Substitutions in a Minibinder Against a Hedgehog Galectin

The target is a galectin from the hedgehog *Erinaceus europaeus*, and the binder is a minibinder of 79 residues.

Target sequence: MAQTSSSVHVPYVIPLPNGIDLGGVVKIRGTVPQFSDRFIVDLMCSMGQDPDIALHFNPRFDQNKVVFNIRKNGSWGTEEFGQGFPFRHGQAFEIMIIADQQGFKVVIGDQKYHHFRYRIPLSEVSRLGVSGNVMLESVNIF

Starting binder sequence: MKLDPKNLSFRRTERGALQLWYREGGKEYLIAAARRNPDGTTTLFRFFSDDDWGVVLKEAEVDLPASEENLLAFVRLFQ

Co-folded model of the target and the binder:
Amino acid sequence: MAQTSSSVHVPYVIPLPNGIDLGGVVKIRGTVPQFSDRFIVDLMCSMGQDPDIALHFNPRFDQNKVVFNIRKNGSWGTEEFGQGFPFRHGQAFEIMIIADQQGFKVVIGDQKYHHFRYRIPLSEVSRLGVSGNVMLESVNIF
Amino acid sequence: MKLDPKNLSFRRTERGALQLWYREGGKEYLIAAARRNPDGTTTLFRFFSDDDWGVVLKEAEVDLPASEENLLAFVRLFQ
Repeated sequence: MAQTSSSVHVPYVIPLPNGIDLGGVVKIRGTVPQFSDRFIVDLMCSMGQDPDIALHFNPRFDQNKVVFNIRKNGSWGTEEFGQGFPFRHGQAFEIMIIADQQGFKVVIGDQKYHHFRYRIPLSEVSRLGVSGNVMLESVNIF
Repeated sequence: MKLDPKNLSFRRTERGALQLWYREGGKEYLIAAARRNPDGTTTLFRFFSDDDWGVVLKEAEVDLPASEENLLAFVRLFQ
């Protein structure tokens, strides 16, 4: 039986000293609180205060959209948007981010959601962060 | 779908996962993975791809080793 810890404090940041393998899976379980405006999952490339971000994943209840982007050298790239809004206030969720050959494939609740092609190489990812208005239950990396 | 064994390859990752890849038409597809959990169980994934899109369709946690034999058996449950 895999141990899922009790509620994890947000903001949550962990180093990934071995990065994420090609074919690796990041699984994030949590719950959207009532009245949440936004939350963020970032795959970051360095330690420090303004790291490059290889995947910025940002559900925005206040805009009814899910934003995907990178951050590089202090600047945001061109936004991509997922189709539909697969999160509900008060609802538990499971996000899988699969590091495939061409990009990050994001699956929410067993449904394929968005394919974010690499703009920053996967090999540069060295940290994971979860922030914003979300209750985090677990992060598992496979 | 019926997977030709000649086109299968197993890989071990830096993080210790066992992966099963399928080669077709000069492209490679991740179709399954296994990783031993700290509690001694194994997490298994079966990915189904269409148009090079990997989607996790099945996941299980089992009291079996993360071996090539067990990963392949898991894949075959969903053929």

The structures described here are computed, and each effect on binding is likewise a calculation, judged from how a structure prediction model rated the interface; nothing was measured.

Carrying V56→A/L57→V, the binder was predicted to be improved in binding relative to the starting design. V56, in a loop, and L57, at the start of strand 5, had made no steady contact with the target. In the new pose, which shifted, A56 packed against the target's V107, Q111 and K112 and shared a backbone hydrogen bond with D110, while V57 packed against M96. The binder's W53 lost its packing on K105 and K112, and R15 its packing on D21. The smaller side chains may have allowed a closer approach here. Both substitutions were carried into the working design.

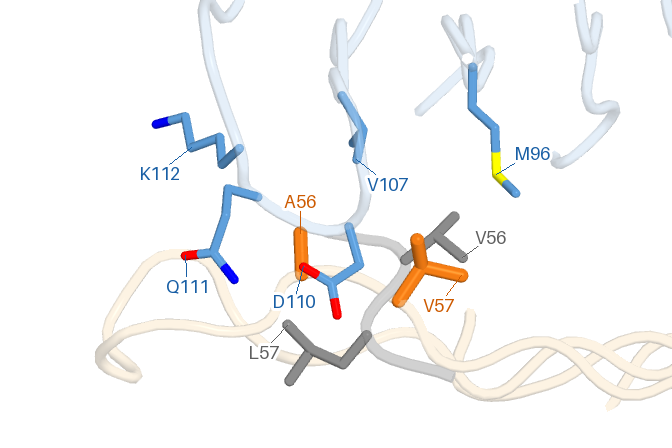
Close-up of V56→A/L57→V, with the old side chains in gray, the new ones in orange and the target's M96, V107, D110, Q111 and K112 in blue; the old binder is laid onto the new pose. The close-ups each come from a single predicted structure, whose polar contacts are dashed; only those that persist from model to model count as bonds in the text.

Modeling suggested that, upon Q19→R/L44→E, the binder lost much of its affinity for the target. Q19, on strand 2, had used its side chain to hydrogen-bond the backbone of the target's L22; L44, on strand 4, had no steady target contact. The variant gave no trustworthy pose, so its new contacts cannot be read. Putting a charge in place of a greasy leucine may have unsettled the binder itself. The working design kept Q19 and L44.

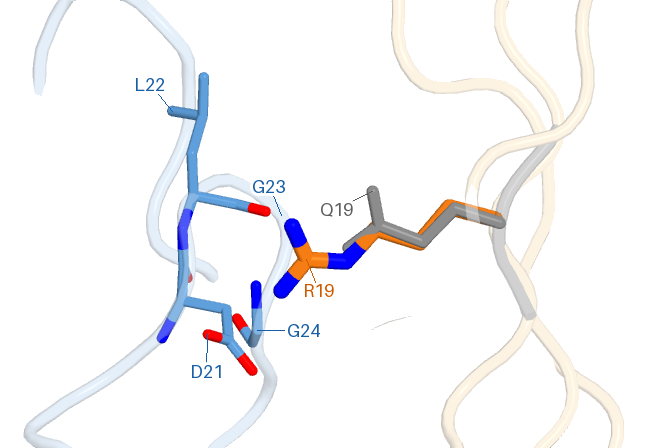
Close-up of Q19→R near the target's D21, L22, G23 and G24, with the variant laid onto the earlier design's pose.

For the variant Q19→R/V57→A, the predicted change in affinity was a large loss against the working design. The same hydrogen bond from Q19 to L22 was at stake, along with the packing of V57 on the target's M96. Again the model settled on no reliable arrangement. Alanine offers less hydrophobic surface than valine, which may have weakened the contact with M96, but the pair does not separate the two effects. Neither substitution was kept.

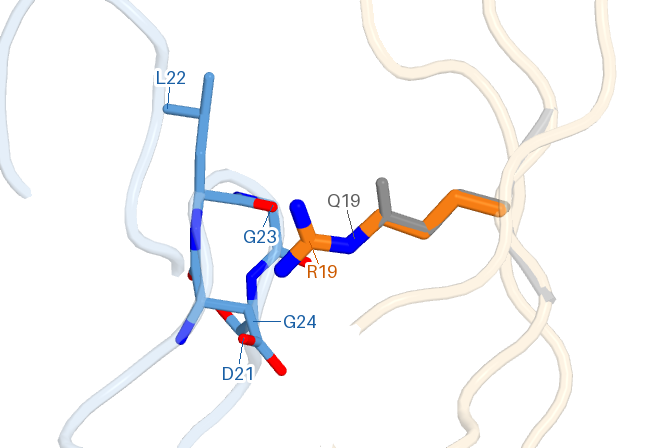
Close-up of Q19→R near the target's D21, L22, G23 and G24, with the variant laid onto the earlier design's pose.

Carrying Q19→Y/A56→L, the binder was predicted to be severely impaired in binding relative to the working design. Tyrosine replaced the glutamine that bonded to L22, and leucine replaced the small A56, which packed on V107, Q111 and K112 and paired with D110 through its backbone. The variant's placement was too uncertain to interpret. Both new side chains are bulkier than the old, and crowding is a plausible cause. The working design stayed as it was.

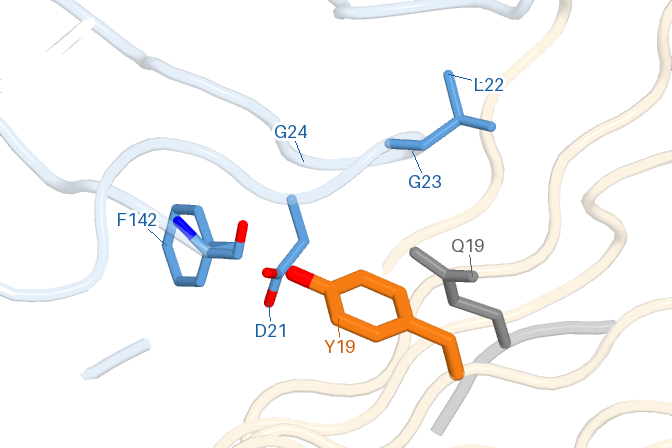
Close-up of Q19→Y near the target's D21, L22, G23, G24 and F142.

Modeling suggested that, upon L30→N/F48→Q, the binder lost a large part of its affinity for the target. L30, on strand 3, had packed on the target's G23, and F48, in a loop, had hydrogen-bonded K105 through its backbone. No dependable pose emerged. Both substitutions exchanged a hydrophobic side chain for a polar one, which may have cost packing at the interface or within the binder. L30 and F48 were retained.

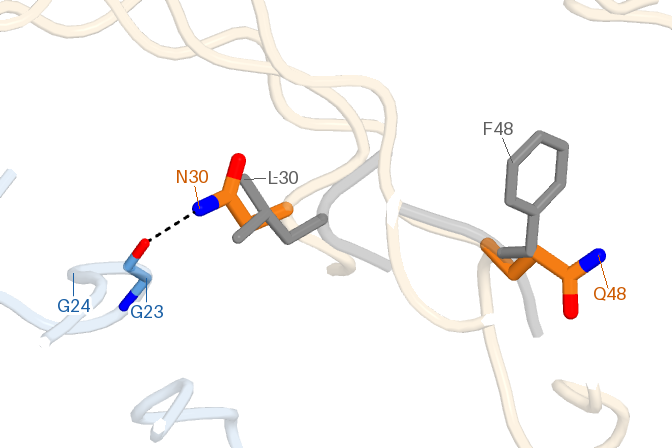
Close-up of L30→N/F48→Q near the target's G23 and G24.

For the variant Q19→R, the predicted affinity showed a loss against the working design. With this substitution alone, the pose could be read. R19 hydrogen-bonded the backbones of the target's G23 and F142 instead of L22, and packed on G23. The neighboring R15 gained a salt bridge with D21 but lost its packing on I141. The longer, charged side chain may have disturbed its surroundings more than its new bonds repaid. Because the loss was milder than in the two earlier pairs containing Q19→R, their partner substitutions probably did harm too. Q19 stayed.

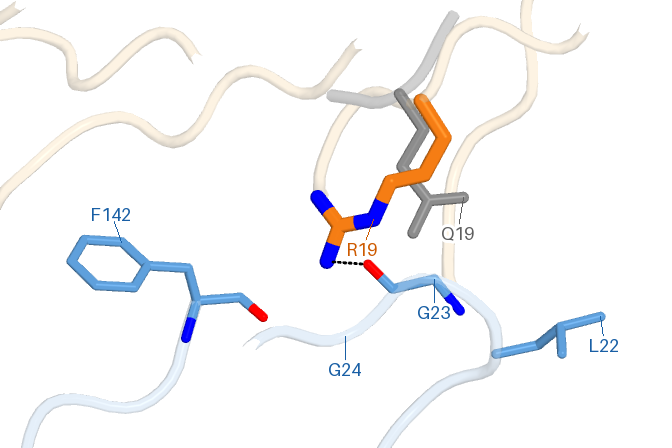
Close-up of Q19→R near the target's L22, G23, G24 and F142.

Carrying A17→V/V55→P, the binder was predicted to be improved in binding relative to the working design. A17, on strand 2, had no steady target contact, whereas V17 packed on F142. In the loop, P55 packed on D110 just as V55 had. The added hydrophobic contact with F142 is a likely contributor, though the pair leaves the share of each substitution open. Both joined the working design.

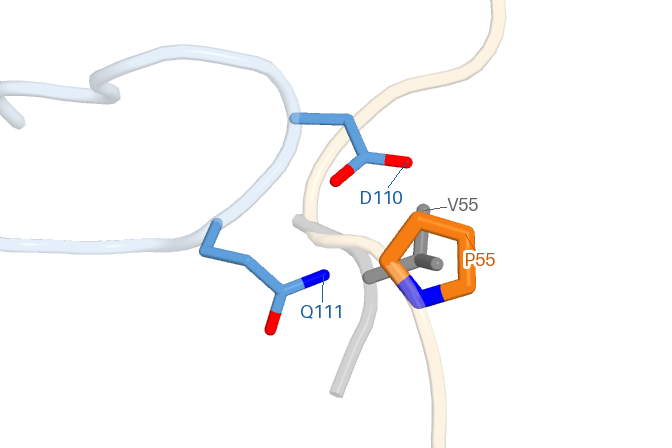
Close-up of V55→P near the target's D110 and Q111.

Modeling suggested that, upon R15→K/F45→M, the binder lost affinity for the target. In the working design, the side chain of R15, in a loop, hydrogen-bonded the backbone of the target's G19 and packed on I141. K15 kept both contacts and added a salt bridge with D21. On strand 4, F45 had packed on M96 and F142, but M45 kept only F142. The reduced hydrophobic packing may have outweighed the extra salt bridge. R15 and F45 were kept.

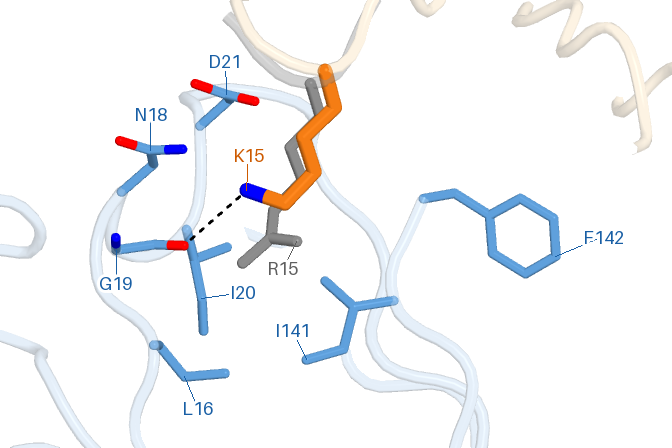
Close-up of R15→K near the target's L16, N18, G19, I20, D21, I141 and F142.

For the variant P55→I/A56→F, the predicted affinity showed a loss against the working design. I55 moved its packing from D110 to K105. F56 made only slight contact with D110, giving up A56's packing on V107 and K112 and its backbone hydrogen bond. F48 also lost its backbone bond to K105, although V57 gained packing on V107. The large phenylalanine probably could not sit where alanine had. The working design kept P55 and A56.

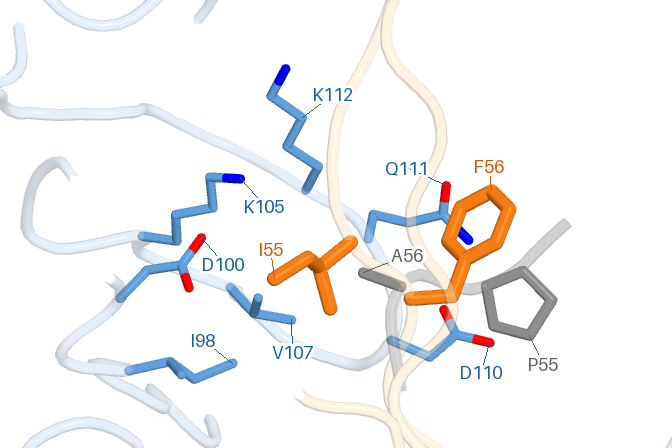
Close-up of P55→I/A56→F near the target's I98, D100, K105, V107, D110, Q111 and K112.

Carrying Q19→A/E28→N, the binder was predicted to be severely impaired in binding relative to the working design. A19 had no steady target contact, so the bond to L22's backbone disappeared. At position 28, on strand 3, both glutamate and asparagine only grazed the target's Q101. New backbone hydrogen bonds from E14 and R15 to D21 did not rescue the variant. Alanine's inability to replace glutamine's side-chain hydrogen bond is a likely part of the cause. Neither substitution was kept.

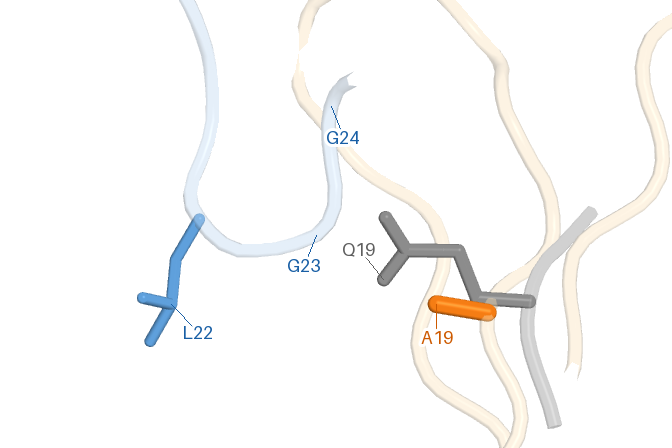
Close-up of Q19→A near the target's L22, G23 and G24.

Modeling suggested that, upon R15→V/F47→V, the binder lost affinity for the target. V15 gave up the bond to G19 and the packing on I141, leaving faint contact with N18 and D21. On strand 4, F47 had packed on V25 and I98; V47 kept I98, lost V25 and touched K105. T13 also lost its hydrogen bond to D21, while V57 gained packing on V107. Valine is shorter than arginine and smaller than phenylalanine, so both sites may have lost reach. R15 and F47 remained.

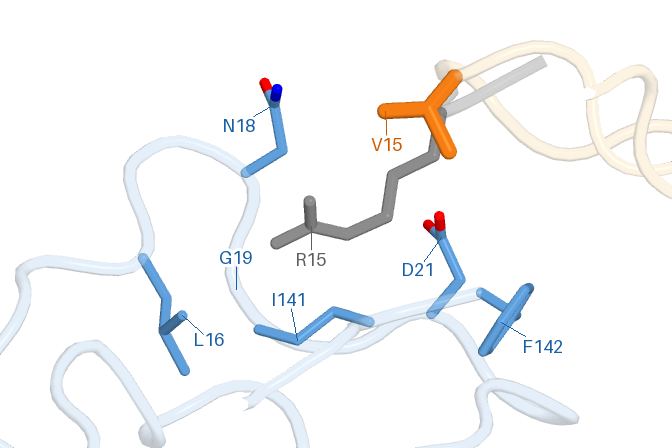
Close-up of R15→V near the target's L16, N18, G19, D21, I141 and F142.

For the variant R15→G/F45→M, the predicted affinity showed a loss against the working design. G15 had no steady target contact. M45, by contrast, packed on M96 and F142 as F45 had, and on K27 as well. E14 gained a backbone hydrogen bond to D21, and Q19 and V57 gained packing on G23 and D110, but T13 lost its bond to D21. The missing side chain at position 15 is the likelier cause, though the pair does not prove it. The working design was unchanged.

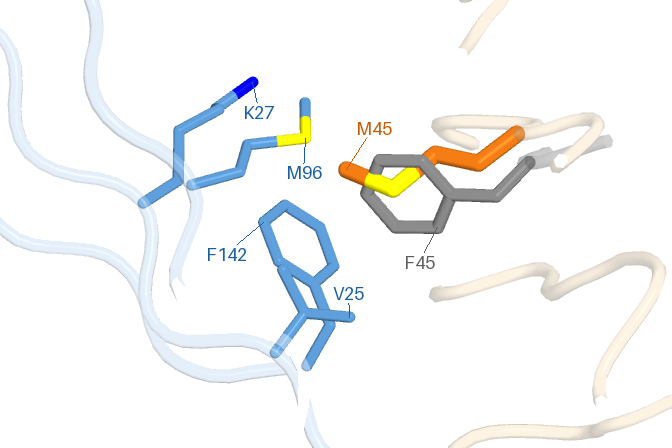
Close-up of F45→M near the target's V25, K27, M96 and F142.

Carrying E61→I, the binder was predicted to be improved in binding relative to the working design. Position 61, on strand 5, had no steady target contact before or after the substitution, so the contacts do not explain the gain. I61 was carried forward.

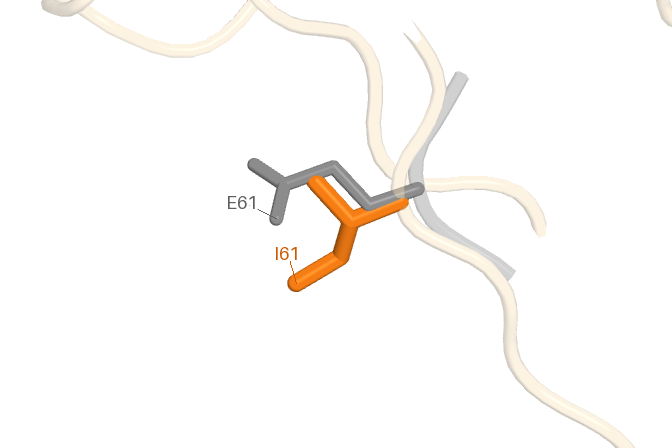
Close-up of E61→I, with no target residue close enough to be drawn.

Modeling suggested that, upon Q19→R/W21→F, the binder lost much of its affinity for the target. R19 kept the bond to L22's backbone and packed on L22 and G23. On strand 2, W21 had packed on L22 and Q101, which F21 scarcely reached. Bonds from E28 to Q101 and from R35 to the backbone of I141 were lost, as was R15's packing on I141. Phenylalanine's smaller aromatic surface may be part of the reason. Q19 and W21 were kept.

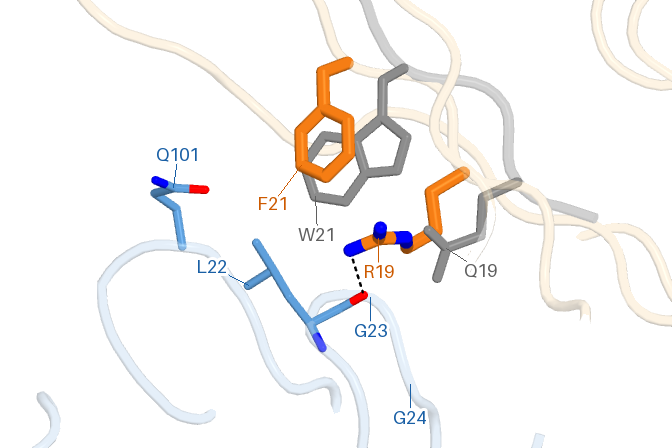
Close-up of Q19→R/W21→F near the target's L22, G23, G24 and Q101.

For the variant A56→M/E59→D, the predicted change in affinity was a large loss against the working design. A56 had packed on V107 and K112 and paired with D110, while E59, on strand 5, had formed a salt bridge with the target's K27. The variant's pose was too doubtful to show what replaced them. Methionine's bulk, in a place that held alanine, may have contributed. A56 and E59 stayed.

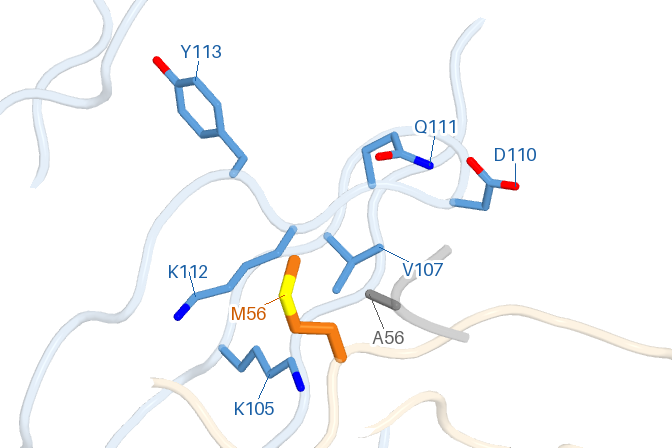
Close-up of A56→M near the target's K105, V107, D110, Q111, K112 and Y113, with the variant laid onto the earlier design's pose.

Carrying Q19→R, now alongside V17, P55 and I61, the binder was predicted to be severely impaired in binding relative to the working design. R19 made a salt bridge with D21, bonded the backbones of L22, G23 and F142, and packed on G23. Yet T13 lost its contacts with D21, and R15 its bond to G19. The arginine may have gained its contacts at its neighbors' expense. Q19 was retained.

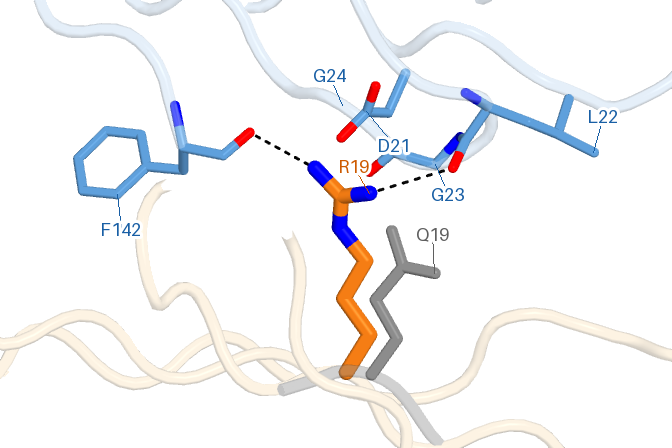
Close-up of Q19→R near the target's D21, L22, G23, G24 and F142.

The best design overall was therefore the one carrying A17→V, V55→P, V56→A, L57→V and E61→I, predicted to bind far better than the starting design.

Final binder sequence: MKLDPKNLSFRRTERGVLQLWYREGGKEYLIAAARRNPDGTTTLFRFFSDDDWGPAVKEAIVDLPASEENLLAFVRLFQ

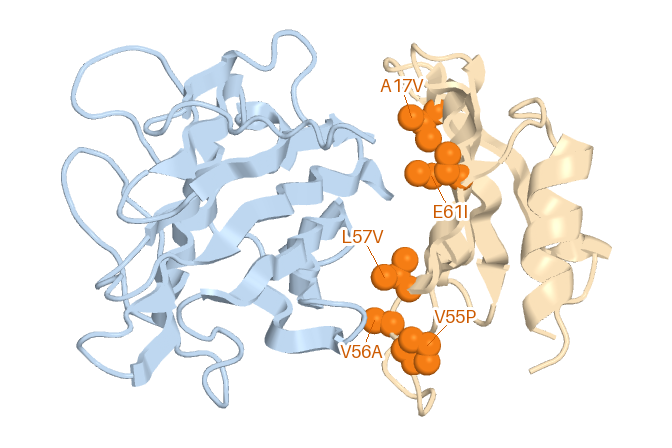
The whole final complex, with the target in pale blue, the binder in pale orange and the side chains that differ from the start as orange spheres.

The predictions favor a binder that meets this target's hydrophobic surface with matching side chains: F45 and F47 against V25, M96, I98 and F142, V17 and T43 against F142, V57 against M96, and W21 against L22 and Q101. Position 19 favors glutamine, which bonds to L22's backbone. Arginine lost there even when tested alone, despite making more contacts; tyrosine and alanine also fared badly, but only in pairs. Position 56 favors a small residue: leucine, methionine and phenylalanine all appeared in losing pairs. Position 15 seems to need a side chain long enough to reach G19 and I141, although every change there came with another. Acidic residues suit the target's lysines, with E59 facing K27 and D50 facing K105 and K112. What to avoid is bulk at position 56, polar replacements for hydrophobic residues, and new contacts that cost established neighbors theirs. The gain from I61 is a reminder that a residue away from the interface can matter for reasons the contacts do not show.